# Mutating a minibinder against a bacterial DUF86 domain-containing protein

Target, the DUF86 domain-containing protein: MSRRDWKILFEDIVESINKIEEYIKGLSFEDFSHNSLIIDAVVRNIEIIGEASKNMPQAIQNKFHDIPWQKLKGIRNRIVHEYFKIDVSIIWFIIQNELNSLKGNIEKHLKEG

Starting binder, 87 residues: MVEIDIEVEDLIIVEGYVEEGFDNSRVLIVRKIFDKRSGEPLKGVTGMSYPVDPEDTDVEAIAKRLYERIKKDAKAIVEEVKRRRAQ

Backbone model:
Amino acid sequence: MSRRDWKILFEDIVESINKIEEYIKGLSFEDFSHNSLIIDAVVRNIEIIGEASKNMPQAIQNKFHDIPWQKLKGIRNRIVHEYFKIDVSIIWFIIQNELNSLKGNIEKHLKEG
Amino acid sequence: MVEIDIEVEDLIIVEGYVEEGFDNSRVLIVRKIFDKRSGEPLKGVTGMSYPVDPEDTDVEAIAKRLYERIKKDAKAIVEEVKRRRAQ
């Protein structure tokens, strides 16, 4: 496995987090919940995070314990409510409480390697 | 998914569900708030989340512990519903 492949996957995750942060900048939850265009863009980037995590080599996943690999690989299932409806409340929770810490941990690993 | 309805002062229903975060702690995520009488959707605490105490193992315990925090956060909405009903 090339060193470039896993770093590219991490960079993709960070880029997607940055896009999400940009899209929701200055919005309240109520603003977000009524903006289907922004919701769709955020959902796409959350799905990119999940897909990059699924493609991460197992050896890298084992190396970086501070990354919640299983939860990231299942992140699409978290945001889809029963009957395939997008759950804006969980999306907002992920944005407000989980993505910034994830980005920080990934950026640290990118610097060290 | 564990769903919870919390009725505040017989006036509004705060509907949420319990989810597990990246750190494996549980959280109540508020999904909807509505007027109990009319069913009209309301604004306020939607999009908020509340940590679920590890000792609270069922819906009733979770709702009981979080009631006062949710009531406090929903104060403005509760007062608005009271004003409408007093007219």

The site is mostly helical. Target I90 and F93 offer a hydrophobic surface next to S89, which the binder covers with its β-strands. Nearby, target P68, K71, L72, R78 and E98 surround a binder loop. Target H81, E82 and D87 form a polar stretch in loops, while target F29 and E30 meet another binder loop.

The structures and binding effects below may be plausible, but they are all computed, and none is measured.

## T46→S

If the starting binder is given T46→S, it is predicted to bind the target better. Binder position 46 lies in a loop against target F29, and serine keeps that contact while giving up threonine's methyl group. Elsewhere, binder K43 stops resting on target E30. The contacts offer no clear reason for the gain. This design becomes the current lead.

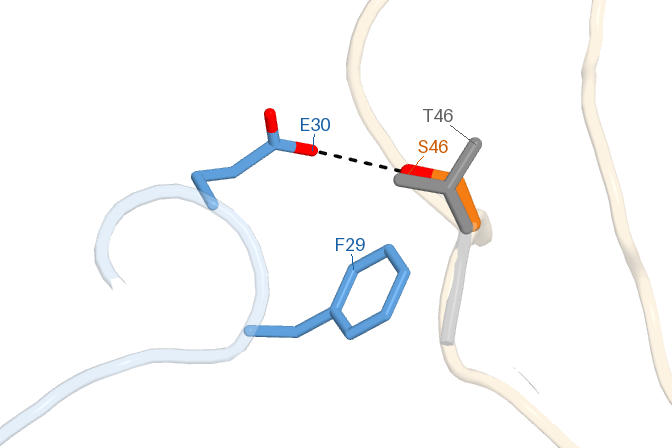
T46→S beside target F29 and E30, with the old side chain in gray, the new one in orange and target residues in blue. Only one of the repeated predictions is pictured each time, with dashes for its possible hydrogen bonds; the text follows the consensus of the predictions, so the two can differ.

## F22→L/N24→E

If F22→L/N24→E were made in the current lead, predicted binding would be severely compromised. Binder F22 reaches from its loop to target P68, K71, L72, R78, E98 and L102, and its backbone hydrogen-bonds to E98. Binder N24, on strand 3, hydrogen-bonds to target K71.

The variant cannot be placed reliably on the target. Leucine may fill the ring's space poorly, or glutamate may fit badly despite the nearby lysine, but this design cannot separate the two. Neither is kept.

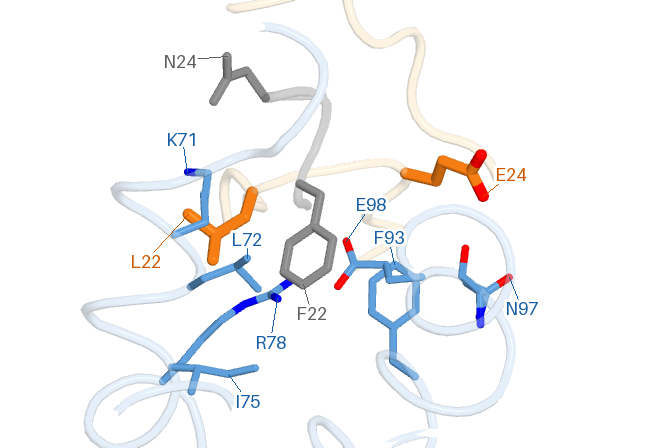
F22→L/N24→E laid onto the earlier design's pose, among target residues including K71, L72, R78 and E98.

## G21→A

Carrying G21→A, the binder is expected to bind better than the current lead. Glycine at this strand 2 position only grazes target K71, R78, F93 and E98, whereas alanine sits against F93. The added methyl probably fills a small gap beside the aromatic ring, and it may also make the strand less flexible. A21 joins S46 in the current lead.

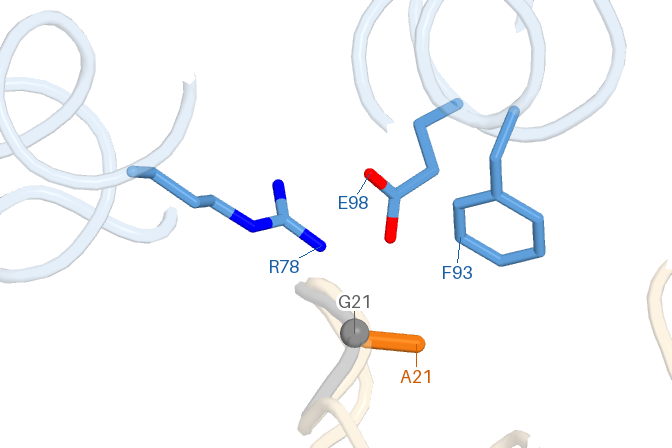
G21→A with target R78, F93 and E98.

## Y17→V/E19→M

The Y17→V/E19→M variant is built from the current lead, and it is modelled as the stronger binder. Both positions are on strand 2. Binder Y17 touches and hydrogen-bonds to target D87, while valine contacts target I90 instead. Binder E19 lies against target R78 and I90 and forms a salt bridge with R78, while methionine spans I90 and F93. Binder M1 also settles onto target R78 and I90, and binder E20 loses its packing against target K71.

Burying the hydrophobic patch appears to be worth more than the polar bonds given up, though neither mutation can be credited alone. Both are carried forward.

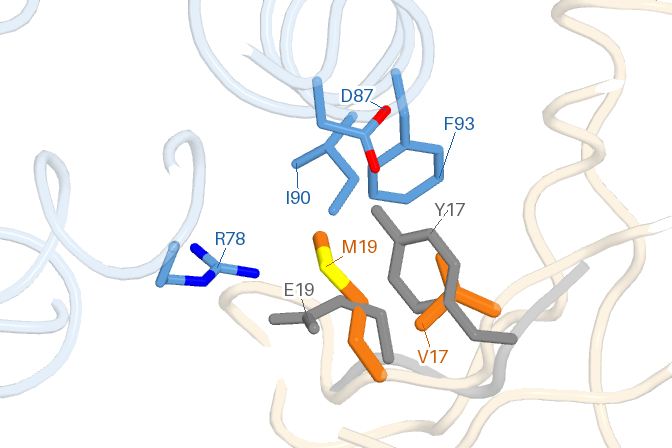
Y17→V/E19→M with target R78, D87, I90 and F93.

## R31→T/G47→W

My prediction is that R31→T/G47→W greatly weakens binding relative to the current lead. Binder R31, on strand 3, lies against target H81, hydrogen-bonds to it and forms a salt bridge with target D87. The short, neutral threonine makes no lasting contact. On strand 4, binder G47 skims target F29, S89 and W92, and tryptophan only brushes H81 and F84.

The whole binder shifts, pulling its M1, K43 and S46 off target R78, E30 and F29, respectively. Either the missing arginine or the added bulk could be responsible. Both mutations are dropped.

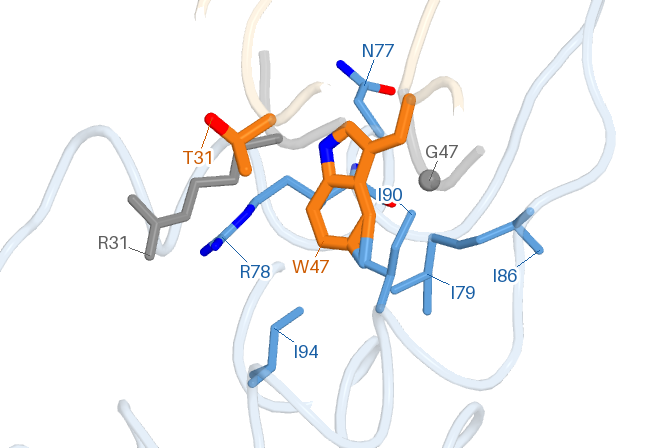
R31→T/G47→W, with the old binder laid onto the new pose, near target residues including R78, I86, I90 and I94.

## A21→E

If the current lead is given A21→E, it is expected to bind far worse. Glutamate still touches target F93, as alanine does, but it brings a negative charge close to target E98. Repulsion is a likely cause, perhaps along with crowding. A new contact between binder M19 and target R78 does not make up for it, and A21 stays.

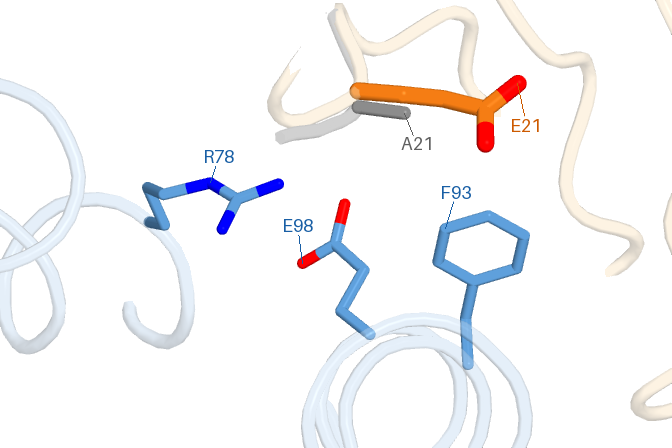
A21→E next to target R78, F93 and E98.

## S49→K

If S49→K were made, modelled binding would fall below that of the current lead. Binder S49, on strand 4, rests against target F93. Lysine keeps that contact and reaches target N97, while binder K43 loses touch with target E30. Holding a long, charged side chain beside an aromatic surface may cost more than the extra contact returns. Serine is retained.

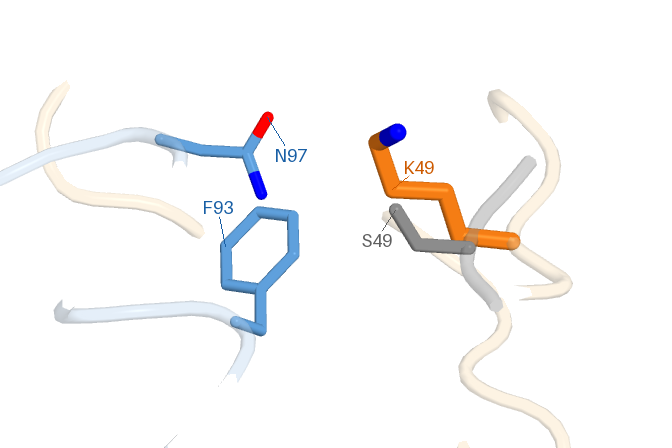
S49→K with target F93 and N97.

## R31→F

Carrying R31→F, the binder is predicted to bind much worse than the current lead. No dependable bound arrangement emerges. Phenylalanine could in principle lie against target H81, but it cannot replace arginine's hydrogen bond to that residue or its salt bridge with target D87. With no second mutation involved, this suggests that binder position 31 needs arginine's polar chemistry, and that size is not enough. R31 stays.

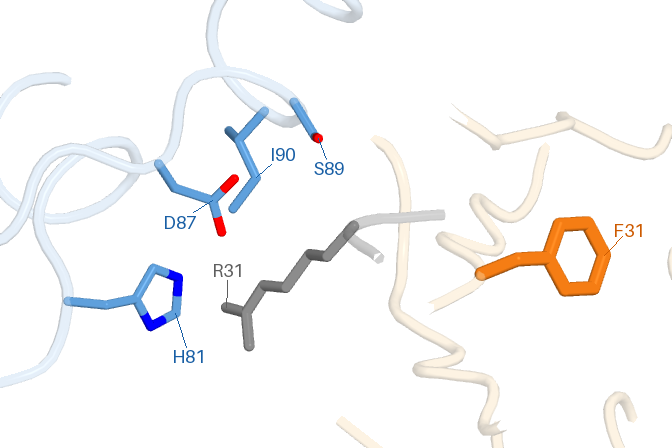
R31→F overlaid on the earlier design's pose, with target H81, D87, S89 and I90.

## F22→K/K43→E

Built from the current lead, the F22→K/K43→E variant is computed to be by far the weaker binder. Its position on the target is uncertain, so only the old contacts can guide us. Lysine at binder position 22 would put a positive charge where the ring sits, near target K71 and R78. Glutamate at binder loop position 43 would face target E30, which K43 touches. Either pairing of like charges could hurt, and neither mutation is kept.

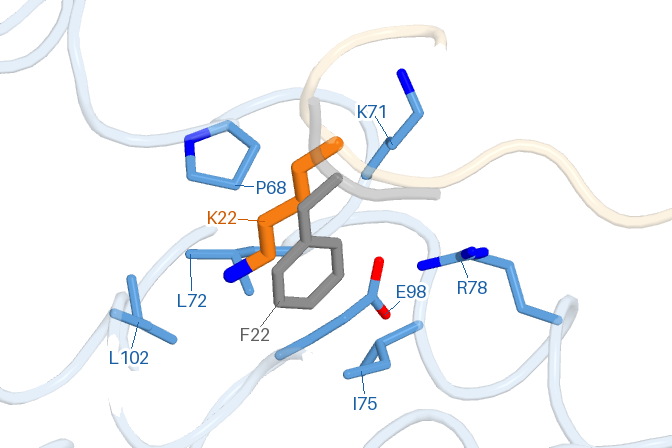
F22→K laid onto the earlier design's pose, among target residues including K71, L72, R78 and E98.

## I29→V

I expect I29→V to leave binding about where the current lead has it. On strand 3, both isoleucine and valine contact target S89, I90 and F93. Valine is a carbon smaller but still hydrophobic and β-branched, which seems sufficient here. With no clear gain, the current lead keeps I29.

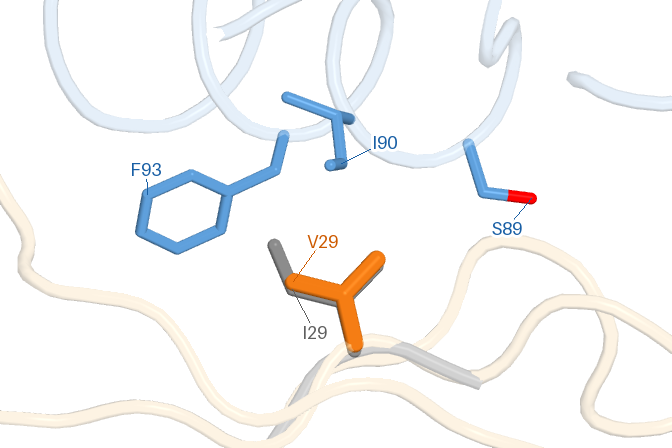
I29→V with target S89, I90 and F93.

## F22→D

If the binder is given F22→D, it is predicted to bind far worse than the current lead. The variant finds no convincing position on the target. Aspartate is too small and polar to reproduce the ring's packing against target P68, L72 and the long side chains of K71 and R78, and it may repel target E98. The positive residues nearby do not seem to make this a good home for an acid. F22 stays.

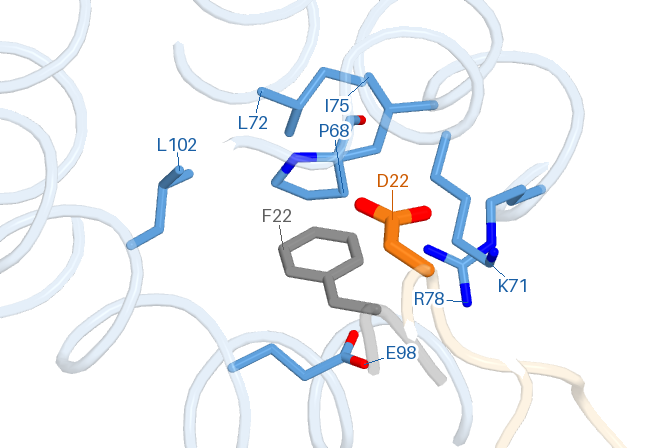
F22→D overlaid on the earlier design's pose, with target residues including P68, K71, L72, R78 and E98.

## A21→V/S46→A

If A21→V/S46→A were made in the current lead, computed binding would suffer badly. Binder V21 still meets target F93, and binder A46 still meets target F29. Binder E20 regains packing against target K71, while binder M1 leaves target R78.

These modest changes do not explain so large a drop. Valine may be too bulky for the space alanine fills, or the serine hydroxyl may matter to its loop. Both mutations are discarded.

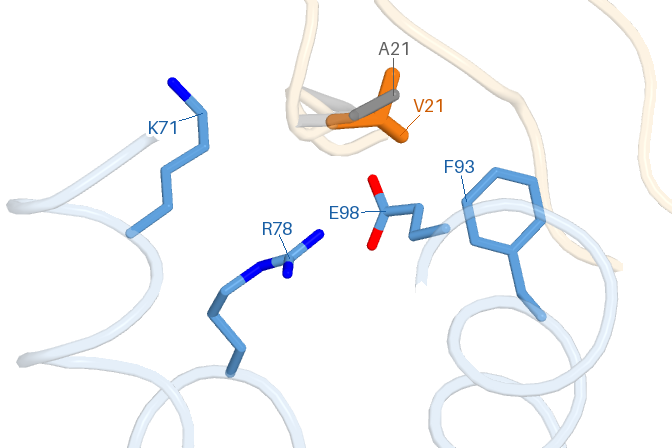
A21→V with target K71, R78, F93 and E98.

## V30→N

Carrying V30→N, the binder is modelled as binding far worse than the current lead. Binder V30, on strand 3, hydrogen-bonds to target S89 through its backbone, which asparagine could also do, yet the variant has no reliable placement. The cause may be indirect: asparagine is polar and less suited to β-strands, so it could unsettle the structure that presents this backbone. V30 is retained.

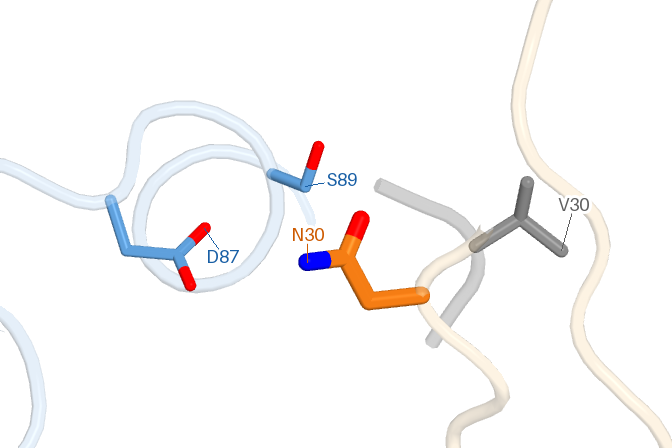
V30→N laid onto the earlier design's pose, near target D87 and S89.

## E20→D

The E20→D variant comes from the current lead and is predicted to be much the weaker binder. Binder E20, on strand 2, forms a salt bridge with target K71 and a backbone hydrogen bond to target R78. With aspartate, no trustworthy complex emerges. The charge is the same, so the shorter reach or aspartate's poorer fit in a strand may be to blame. E20 stays.

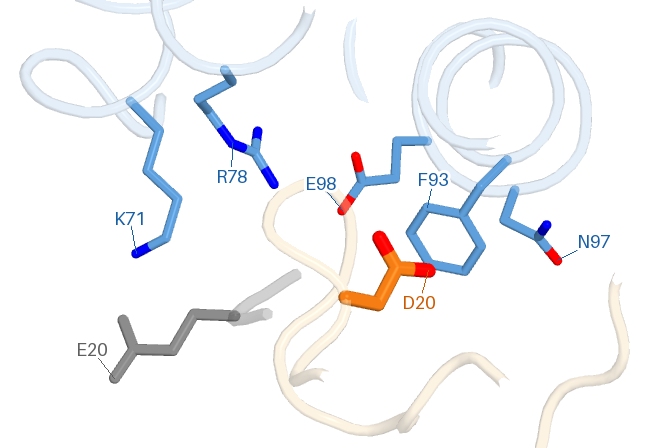
E20→D overlaid on the earlier design's pose, with target K71, R78, F93, N97 and E98.

## M1→H/I29→D

My prediction is that M1→H/I29→D sharply weakens binding compared with the current lead. Binder M1, at the N-terminus, lies on target R78 and I90, and binder I29 covers target S89, I90 and F93. The variant's binding mode is unresolved. Burying aspartate against the hydrophobic patch is a plausible cause, but histidine may contribute too. Neither is carried forward.

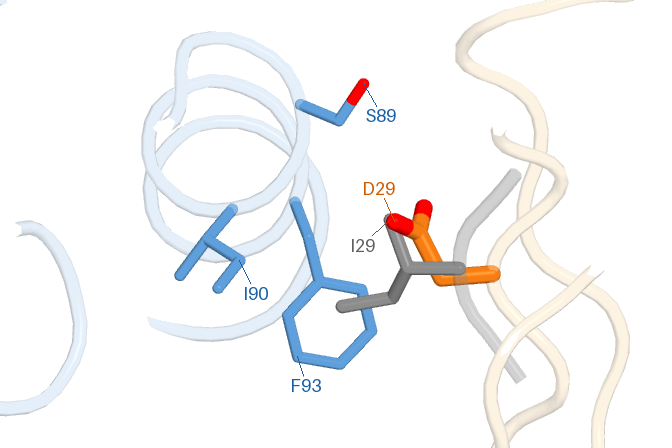
I29→D with target S89, I90 and F93.

## V30→L

If the binder is given V30→L, it is expected to bind much as the current lead does. Leucine preserves the backbone hydrogen bond to target S89, and binder E3 gains a hydrogen bond to target H81 without evident benefit. Set beside the asparagine result, this suggests that position 30 needs hydrophobic character more than an exact shape. The current lead keeps V30.

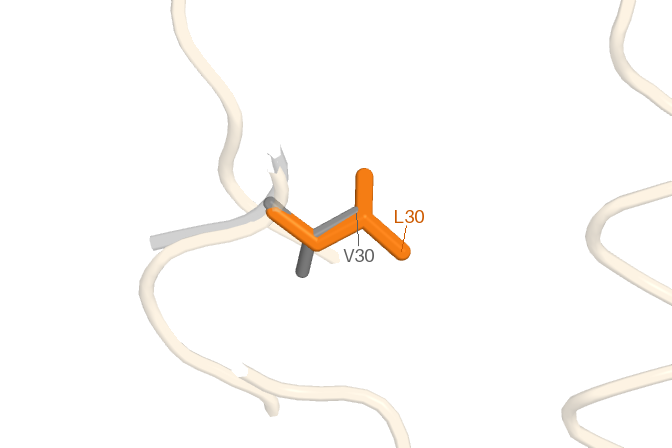
V30→L, with no target residue close enough to be drawn.

## The best design and what the target favors

The best design carries Y17→V/E19→M/G21→A/T46→S. It is predicted to bind far better than the starting binder, and its interface is modelled with confidence.

Its sequence: MVEIDIEVEDLIIVEGVVMEAFDNSRVLIVRKIFDKRSGEPLKGVSGMSYPVDPEDTDVEAIAKRLYERIKKDAKAIVEEVKRRRAQ

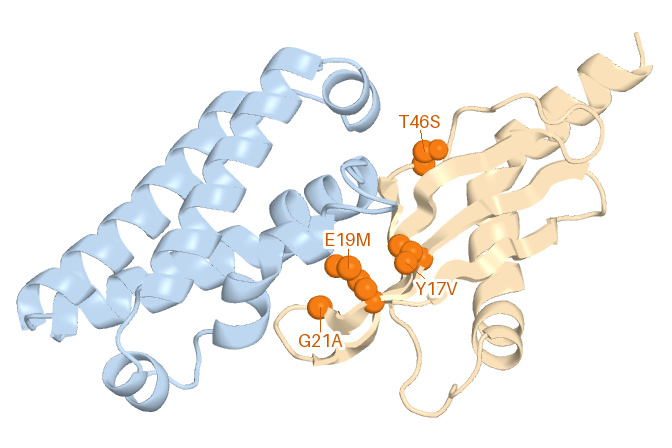
The whole final complex, with the target in pale blue, the binder in pale orange and side chains that differ from the start as orange spheres.

The predictions favor a hydrophobic face over target I90 and F93, supplied by binder M1, V17, M19, A21, V27 and I29, with valine equally acceptable at 29. Alanine is the best residue tried at binder position 21, and phenylalanine at 22. Around this core, they favor binder E20 paired with target K71, and binder R31 engaging target H81 and D87. Binder position 30 can be valine or leucine, with its backbone bonded to target S89, and serine is preferred at binder positions 46 and 49.

On the binder, the predictions argue against a charge in place of F22, an acid at 21 and possibly at 29, a shortened side chain at 20, asparagine at 30, lysine at 49 and the loss of arginine at 31.